Reading a Nanobody Interface, Residue by Residue: A Periplasmic Protein from Enterobacteriaceae

The target is a periplasmic protein from Enterobacteriaceae, and the sequence used may be one domain of it. The binder is a nanobody, a single antibody domain of 113 residues that reaches its target mainly through three loops, CDR1, CDR2 and CDR3. Both chains are numbered sequentially from their first residue.

Target sequence: MKKLMIAITLATVAAAPAHAINAKYREQLERSGCNEMNAGQGCDIHKTKAQNAAEAKKSQNFSKFAGTYSVFLRNGQRIGNKIIVVKPHEVRYNGHLAERPRVVNGVLLFSVQEAQFSITSTHGNELGTWFNDANDTGGTIGR

Starting nanobody: EVQLVESGGGVVQPGGSLRLSCVASRIDISNLFMAWYRQTPGNQRDWLATIYSDEFKKYADSVKGRFTVSRDNAKNTVYLQMNSLRPEDTALYYCRDKVHDYWGQGTLVTVSS

The two are predicted to dock like this:
């Protein structure tokens, strides 16, 4: 008798019913504007829909990084003079649109084929870094 | 001088999990391309995973779905979470700053019953 009552009580109260957990998760998706495909992958279920929309808009505004940039090898050799052009909503490398340009945590990220680029500063000697997976080359970004 | 120090290696049974850490000093990793490699005796280092400014990640096919790279920029640390470990994952594991070509000393992982 007591074992049955304890089991029912513990299953329904202590573990929070699966329906209540699922309902809370669905509410988080609705409030955040996320879906099951993008939650935790570019959309934060712990933020509001407005917060996620603002983050998405902020990530596509490159104005802080506007200007031209050059590319250098690890040894300091310049291999791309003024080859990166950043505009408020566009990044070009050697005249072609860069792939997946975005700002994340104050860093401008983009790709050009196998090469990955990161611009973190508009002042100083090292404004960013790059790496090419195809040939294991890399270096810095500057003016 | 710049240092990368790996830790968290050890002995674990097949199917087990380990989390490796790579703590950097005298270099800020926040904007760096950090990677994990492993090496068995007599072989070249094998690339496993790369993490960029905390969002973009790439994995070798041999570890995709089992290993997860992450970073904590406040602690200047990169992690490798290794799940569903197999005997063939036994190796010396290294972290690397791919931009400046700095390497750690490695931490040993042994997967054995």

Every structure and every binding outcome described here is computed; nothing was measured in a laboratory. The starting design sits uncertainly: the model gives no trustworthy placement on the target, so its contacts cannot be read. Each candidate below alters the running best, which is the starting design at first and is replaced only when a candidate is predicted to bind better.

1. The first candidate carries H100L, in CDR3. The histidine is polar and can hydrogen-bond; leucine is purely hydrophobic. What H100 touches is unknown, because the starting complex is not reliably placed. The candidate is predicted to bind worse, and the running best stays as it was. The new complex is no better defined, so the contacts offer no explanation.

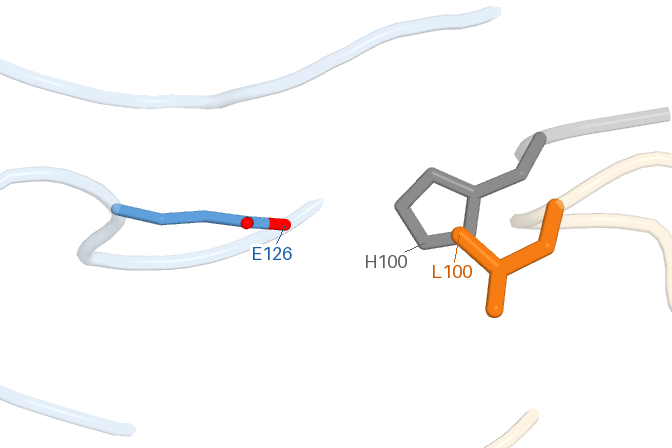
Close-up of H100L with target residue E126; the old side chain is gray, the new one orange and the target blue. Dashes in these pictures mark polar contacts in a single prediction; the text counts only contacts that most of the models share.

2. N31R, in CDR1, replaces a small neutral side chain with a long, positively charged one. The contacts of N31 cannot yet be read. The substitution is predicted to be harmless, with binding about level, and the running best is kept. With R31 also lacking a reliable placement, it remains open whether the added charge meets anything on the target.

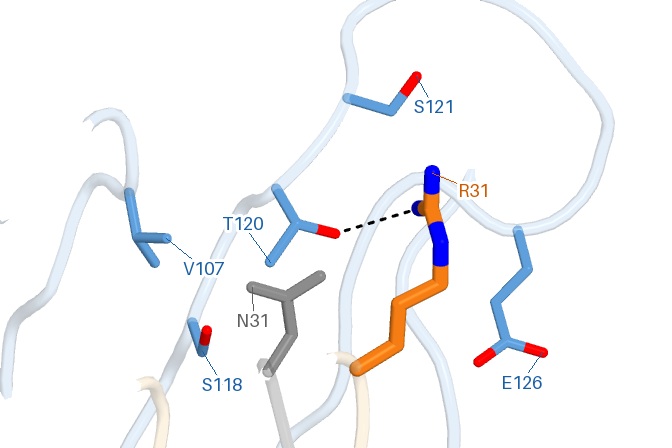
Close-up of N31R with target residues V107, S118, T120, S121 and E126.

3. F33V+Y52I changes CDR1 and CDR2 together, exchanging two aromatic side chains for smaller, branched aliphatic ones. Neither original residue has a readable contact. The candidate comes out behind in the prediction and is set aside. Lost aromatic surface may be the reason, but no contacts confirm it, and the pair cannot show which substitution matters.

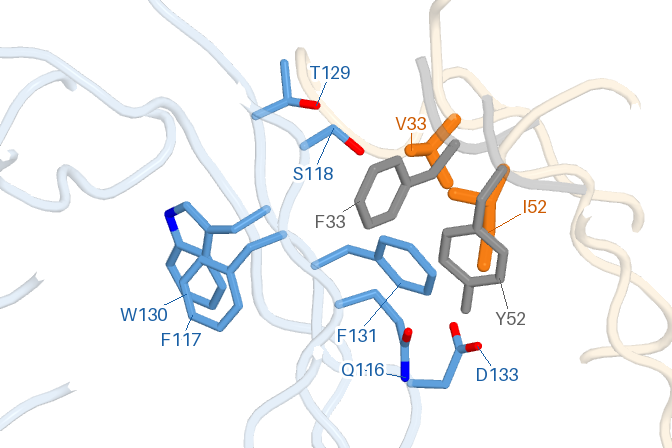
Close-up of F33V+Y52I with target residues Q116, F117, S118, T129, W130, F131 and D133.

4. S30M+S53T places a longer hydrophobic side chain in CDR1 and adds a methyl group in CDR2. The two serines have no readable contacts beforehand. The modelled interface improves, and this candidate becomes the running best. T53 now lightly touches the target's V104 and L109, while M30 has no lasting contact. Threonine's extra methyl may suit those hydrophobic neighbours, though the credit cannot be divided between the two substitutions.

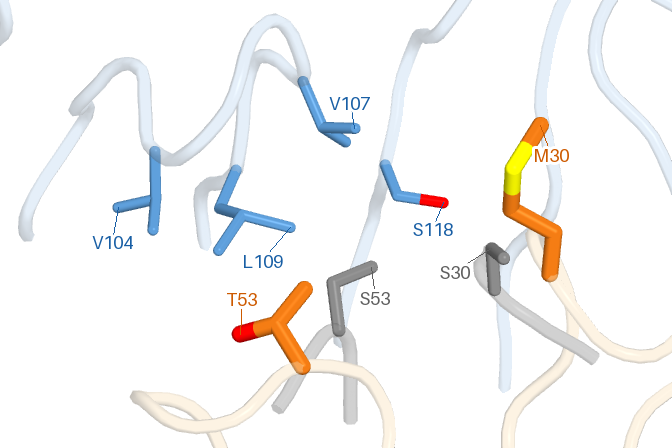
Close-up of S30M+S53T with target residues V104, V107, L109 and S118.

5. Y52I+R96K alters CDR2 and CDR3. In the running best, Y52 lies against the target's V107, L109 and S118 and hydrogen-bonds to S118. R96 forms a salt bridge with the target's D136, despite sitting near the like-charged R74. The pair is predicted to be harmful, and the running best stands. The placement is no longer reliable. Lysine keeps the positive charge, so charge alone does not explain the loss, and the two effects cannot be separated.

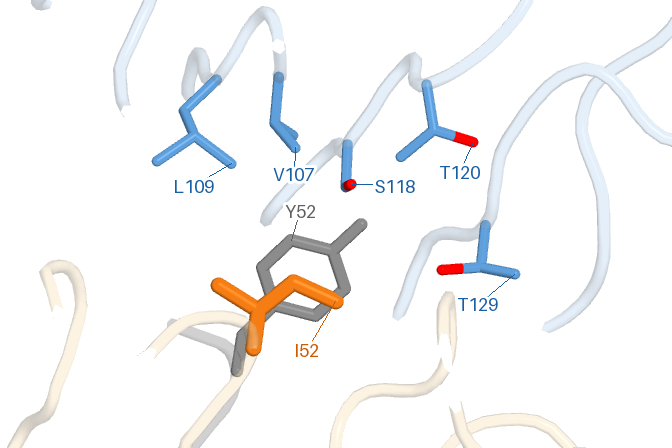
Close-up of Y52I with target residues V107, L109, S118, T120 and T129.

6. Y59I, at the end of CDR2, removes an aromatic ring that has no lasting contact with the target. The candidate is predicted to bind worse and is not carried forward. Its placement becomes uncertain too. Since Y59 does not hold the target directly, the contacts do not explain the result; an indirect effect within the nanobody is possible but unproven.

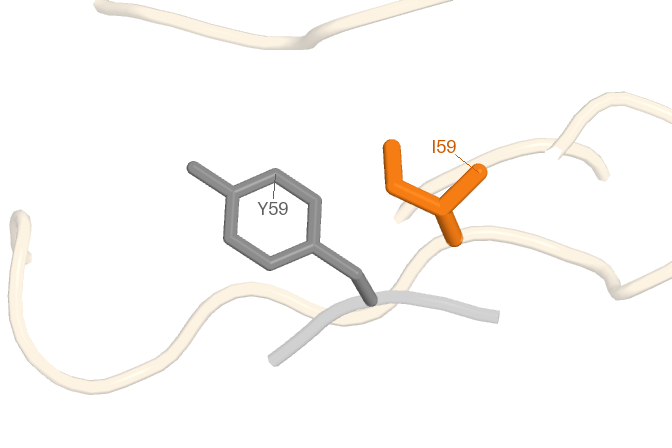
Close-up of Y59I, with no target residue close enough to be drawn.

7. H100L is tried again, now in a background where the histidine can be seen making slight contact with the target's R74 and E126. The interface deteriorates sharply in the prediction, and the running best is retained. No reliable contacts remain for L100. A likely reason is that leucine, unable to hydrogen-bond through its side chain, is a poor partner for two charged residues.

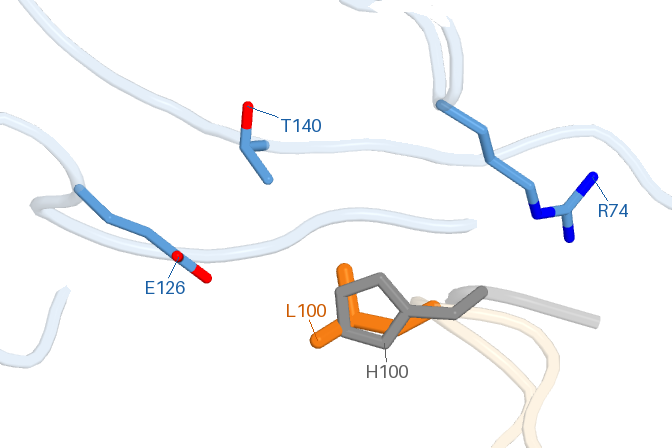
Close-up of H100L with target residues R74, E126 and T140.

8. Y52L takes away the CDR2 tyrosine that covers V107, L109 and S118 and hydrogen-bonds to S118. Predicted binding is essentially unchanged, so the running best stays in place. L52 still reaches the same three target residues, but only lightly, and the salt bridge between the binder's K58 and the target's D133 disappears. Leucine's hydrophobic surface may make up for part of what the tyrosine supplied.

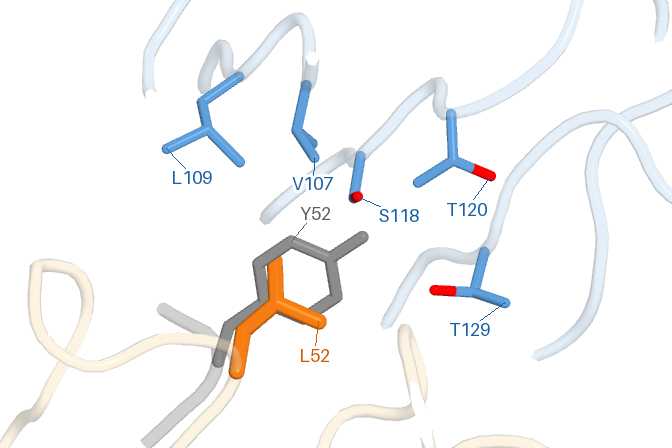
Close-up of Y52L with target residues V107, L109, S118, T120 and T129.

9. E55P replaces a charged CDR2 residue that rests against the target's V104. The candidate comes out level in the prediction and does not displace the running best. P55 keeps a faint contact with V104, while the binder's F33 loses its contact with T129. The glutamate's charge has a hydrophobic neighbour here, which may be why losing it costs little.

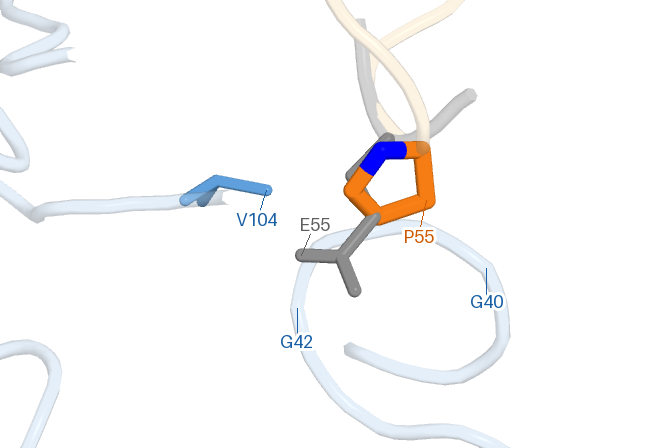
Close-up of E55P with target residues G40, G42 and V104.

10. K57T exchanges a long, charged CDR2 side chain for a short polar one. K57 has no lasting contact with the target. The substitution is predicted to be harmless, and the running best is unchanged. T57 touches nothing lasting either, in keeping with the flat result. Nearby, T53 gains a hydrogen bond to S118 and D54 settles against L109, while E55 leaves V104.

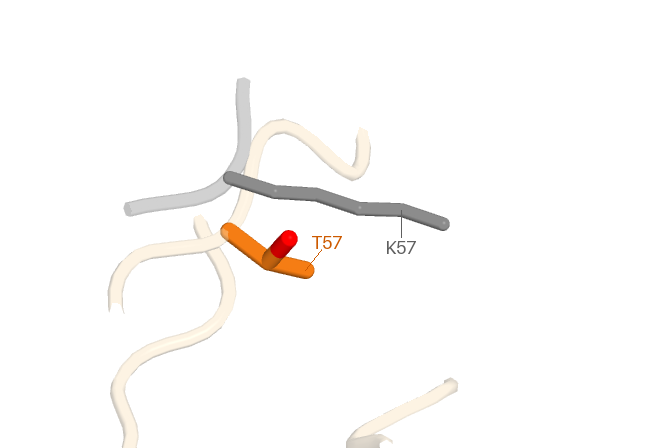
Close-up of K57T, with no target residue close enough to be drawn.

11. Y52W+E55V makes two changes in CDR2. Y52 covers V107, L109 and S118 and hydrogen-bonds to S118; E55 rests on V104. Together the substitutions leave predicted binding about where it was, and neither is adopted. W52 lies against L109, Q116 and S118, while V55 only grazes G40. F33's contact with T129 and the K58–D133 salt bridge are lost. The larger aromatic ring may offset some of these losses, but the pair hides the separate effects.

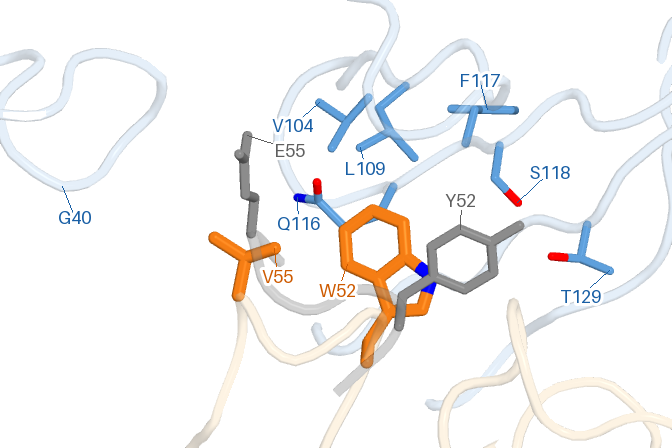
Close-up of Y52W+E55V with target residues G40, V104, L109, Q116, F117, S118 and T129.

12. D101S removes a negative charge from CDR3, where D101 lies against the target's R74. The candidate comes out ahead in the prediction and becomes the running best. S101 touches R74 only lightly, and the whole placement shifts. F33 now meets L109, and T53 both contacts and hydrogen-bonds to S118; E55's contact with V104 and the K58–D133 salt bridge are gone. Opposite charges normally attract, so the local contact does not explain the gain. The new CDR1 and CDR2 contacts may.

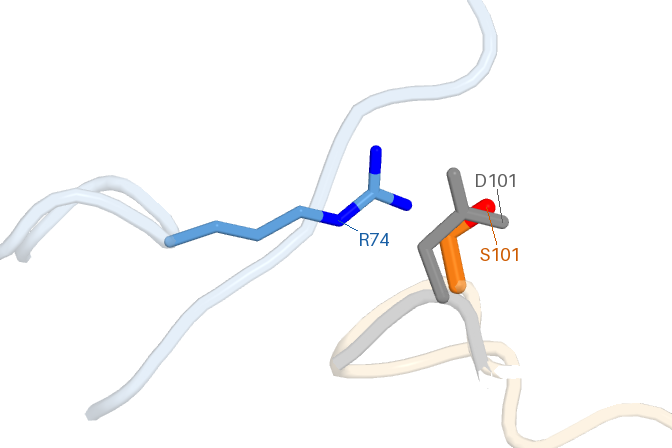
Close-up of D101S with target residue R74.

13. L32V+S101D trims a CDR1 side chain that grazes the target's T129 and restores the aspartate at 101, where serine lightly touches R74. The candidate is predicted to bind far worse, and the running best remains. Neither new residue has a reliable placement. The return of D101 probably contributes, since its removal alone was favored, but the share owed to L32V is unknown.

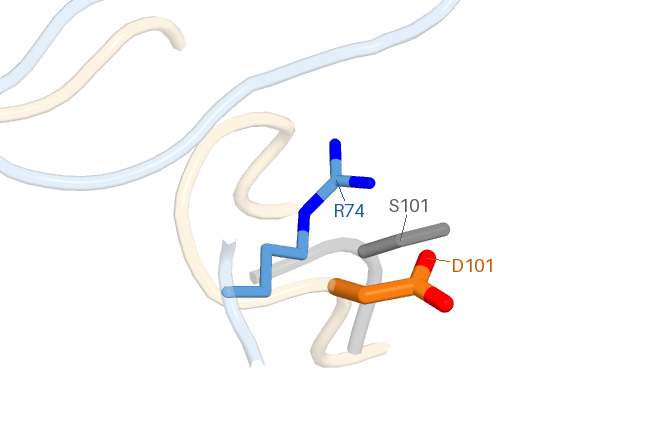
Close-up of S101D with target residue R74.

14. V99A shortens a CDR3 side chain that lies against the target's T129 and G139, while the residue's backbone hydrogen-bonds to R74. The modelled interface improves, and this candidate becomes the running best. A99 keeps the backbone bond to R74 and the contact with T129, and now forms a backbone-to-backbone hydrogen bond with G139. Y52 reaches F131, H100 hydrogen-bonds to E126, and S101 sits more firmly on R74. Alanine's smaller size may allow this closer fit.

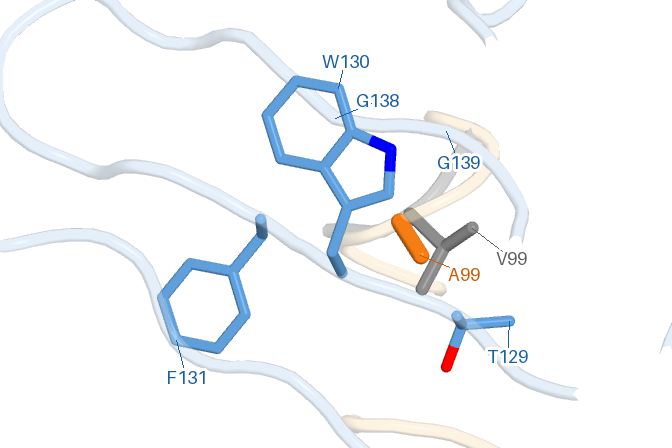
Close-up of V99A with target residues T129, W130, F131, G138 and G139.

15. R96Q+S101A changes two CDR3 residues. R96 pairs with the target's D136 while lying near R74, and S101 rests on R74. The candidate falls far behind in the prediction and is dropped. Q96 has no lasting contact, whereas A101 still rests on R74. Glutamine is uncharged and cannot replace the salt bridge, a plausible part of the loss, although S101A may add to it.

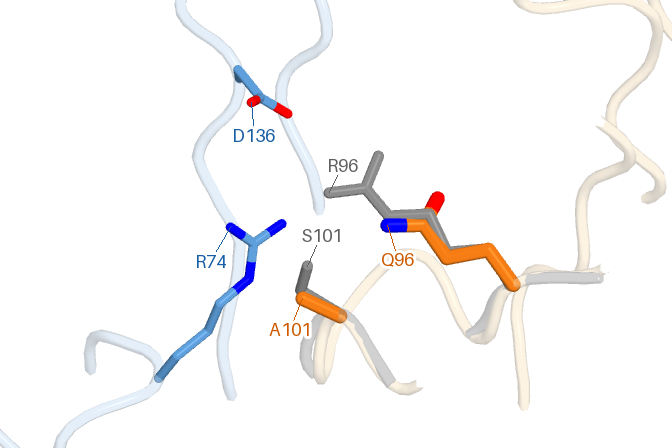
Close-up of R96Q+S101A with target residues R74 and D136.

16. R96M tests the arginine position alone, again replacing the partner of D136. The substitution is predicted to be harmful, and the running best holds. M96 finds no lasting contact, and H100 loses its hydrogen bond to E126. Methionine carries no charge, so the missing salt bridge is a likely cause.

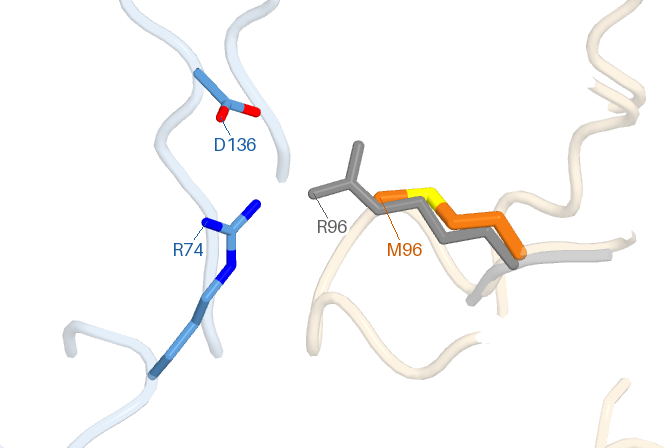
Close-up of R96M with target residues R74 and D136.

17. Y52F removes only the hydroxyl group from a CDR2 tyrosine that now lies against the target's Q116 and F131. Predicted binding stays about the same, and the running best is kept. F52 holds its contact with Q116 but not the one with F131. The hydroxyl appears dispensable, probably because the aromatic ring remains.

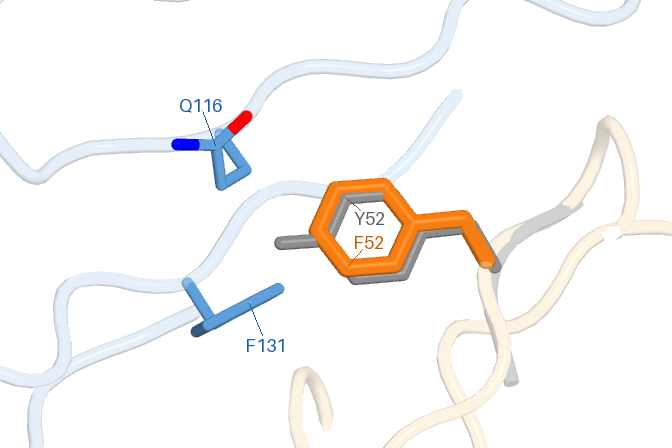
Close-up of Y52F with target residues Q116 and F131.

The overall best is the design from the fourteenth candidate, which carries S30M, S53T, V99A and D101S. It is predicted to bind far better than the starting nanobody, and its modelled placement is now confident.

Final nanobody: EVQLVESGGGVVQPGGSLRLSCVASRIDIMNLFMAWYRQTPGNQRDWLATIYTDEFKKYADSVKGRFTVSRDNAKNTVYLQMNSLRPEDTALYYCRDKAHSYWGQGTLVTVSS

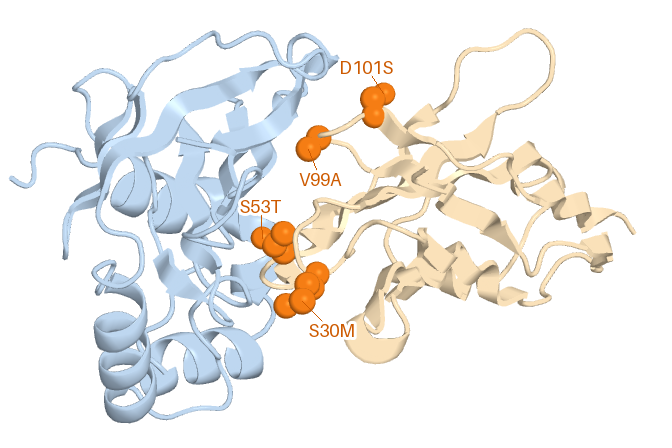
The whole final complex, with the target pale blue, the binder pale orange, and the side chains that differ from the start shown as orange spheres.

What this target wants from a binder

The predictions favor a CDR3 that combines charge, polarity and small size. At 96, arginine pairs with D136; methionine alone is predicted to weaken binding, and lysine and glutamine did poorly in combinations. At 100, histidine is favored over leucine in both backgrounds tried, and it hydrogen-bonds to E126 in the final model. At 99, small alanine is preferred to valine. At 101, serine is preferred to aspartate, even beside the positively charged R74. K98 adds a modelled salt bridge with D133, but was never varied.

CDR1 and CDR2 cover the strands. F33 lies against L109, Q116, F117, S118 and F131, so an aromatic residue looks suitable there, though its only replacement came paired with another. Position 52 is tolerant: leucine and phenylalanine each match tyrosine, while isoleucine appeared only in losing pairs. T53 bonds to S118, and D54 pairs with R102, but T53 arrived together with M30 and D54 was never tested.

The predictions advise against removing the charge at 96, placing leucine at 100, or restoring aspartate at 101. They also favor keeping Y59, for reasons the contacts do not reveal. Positions 55 and 57 seem to matter little.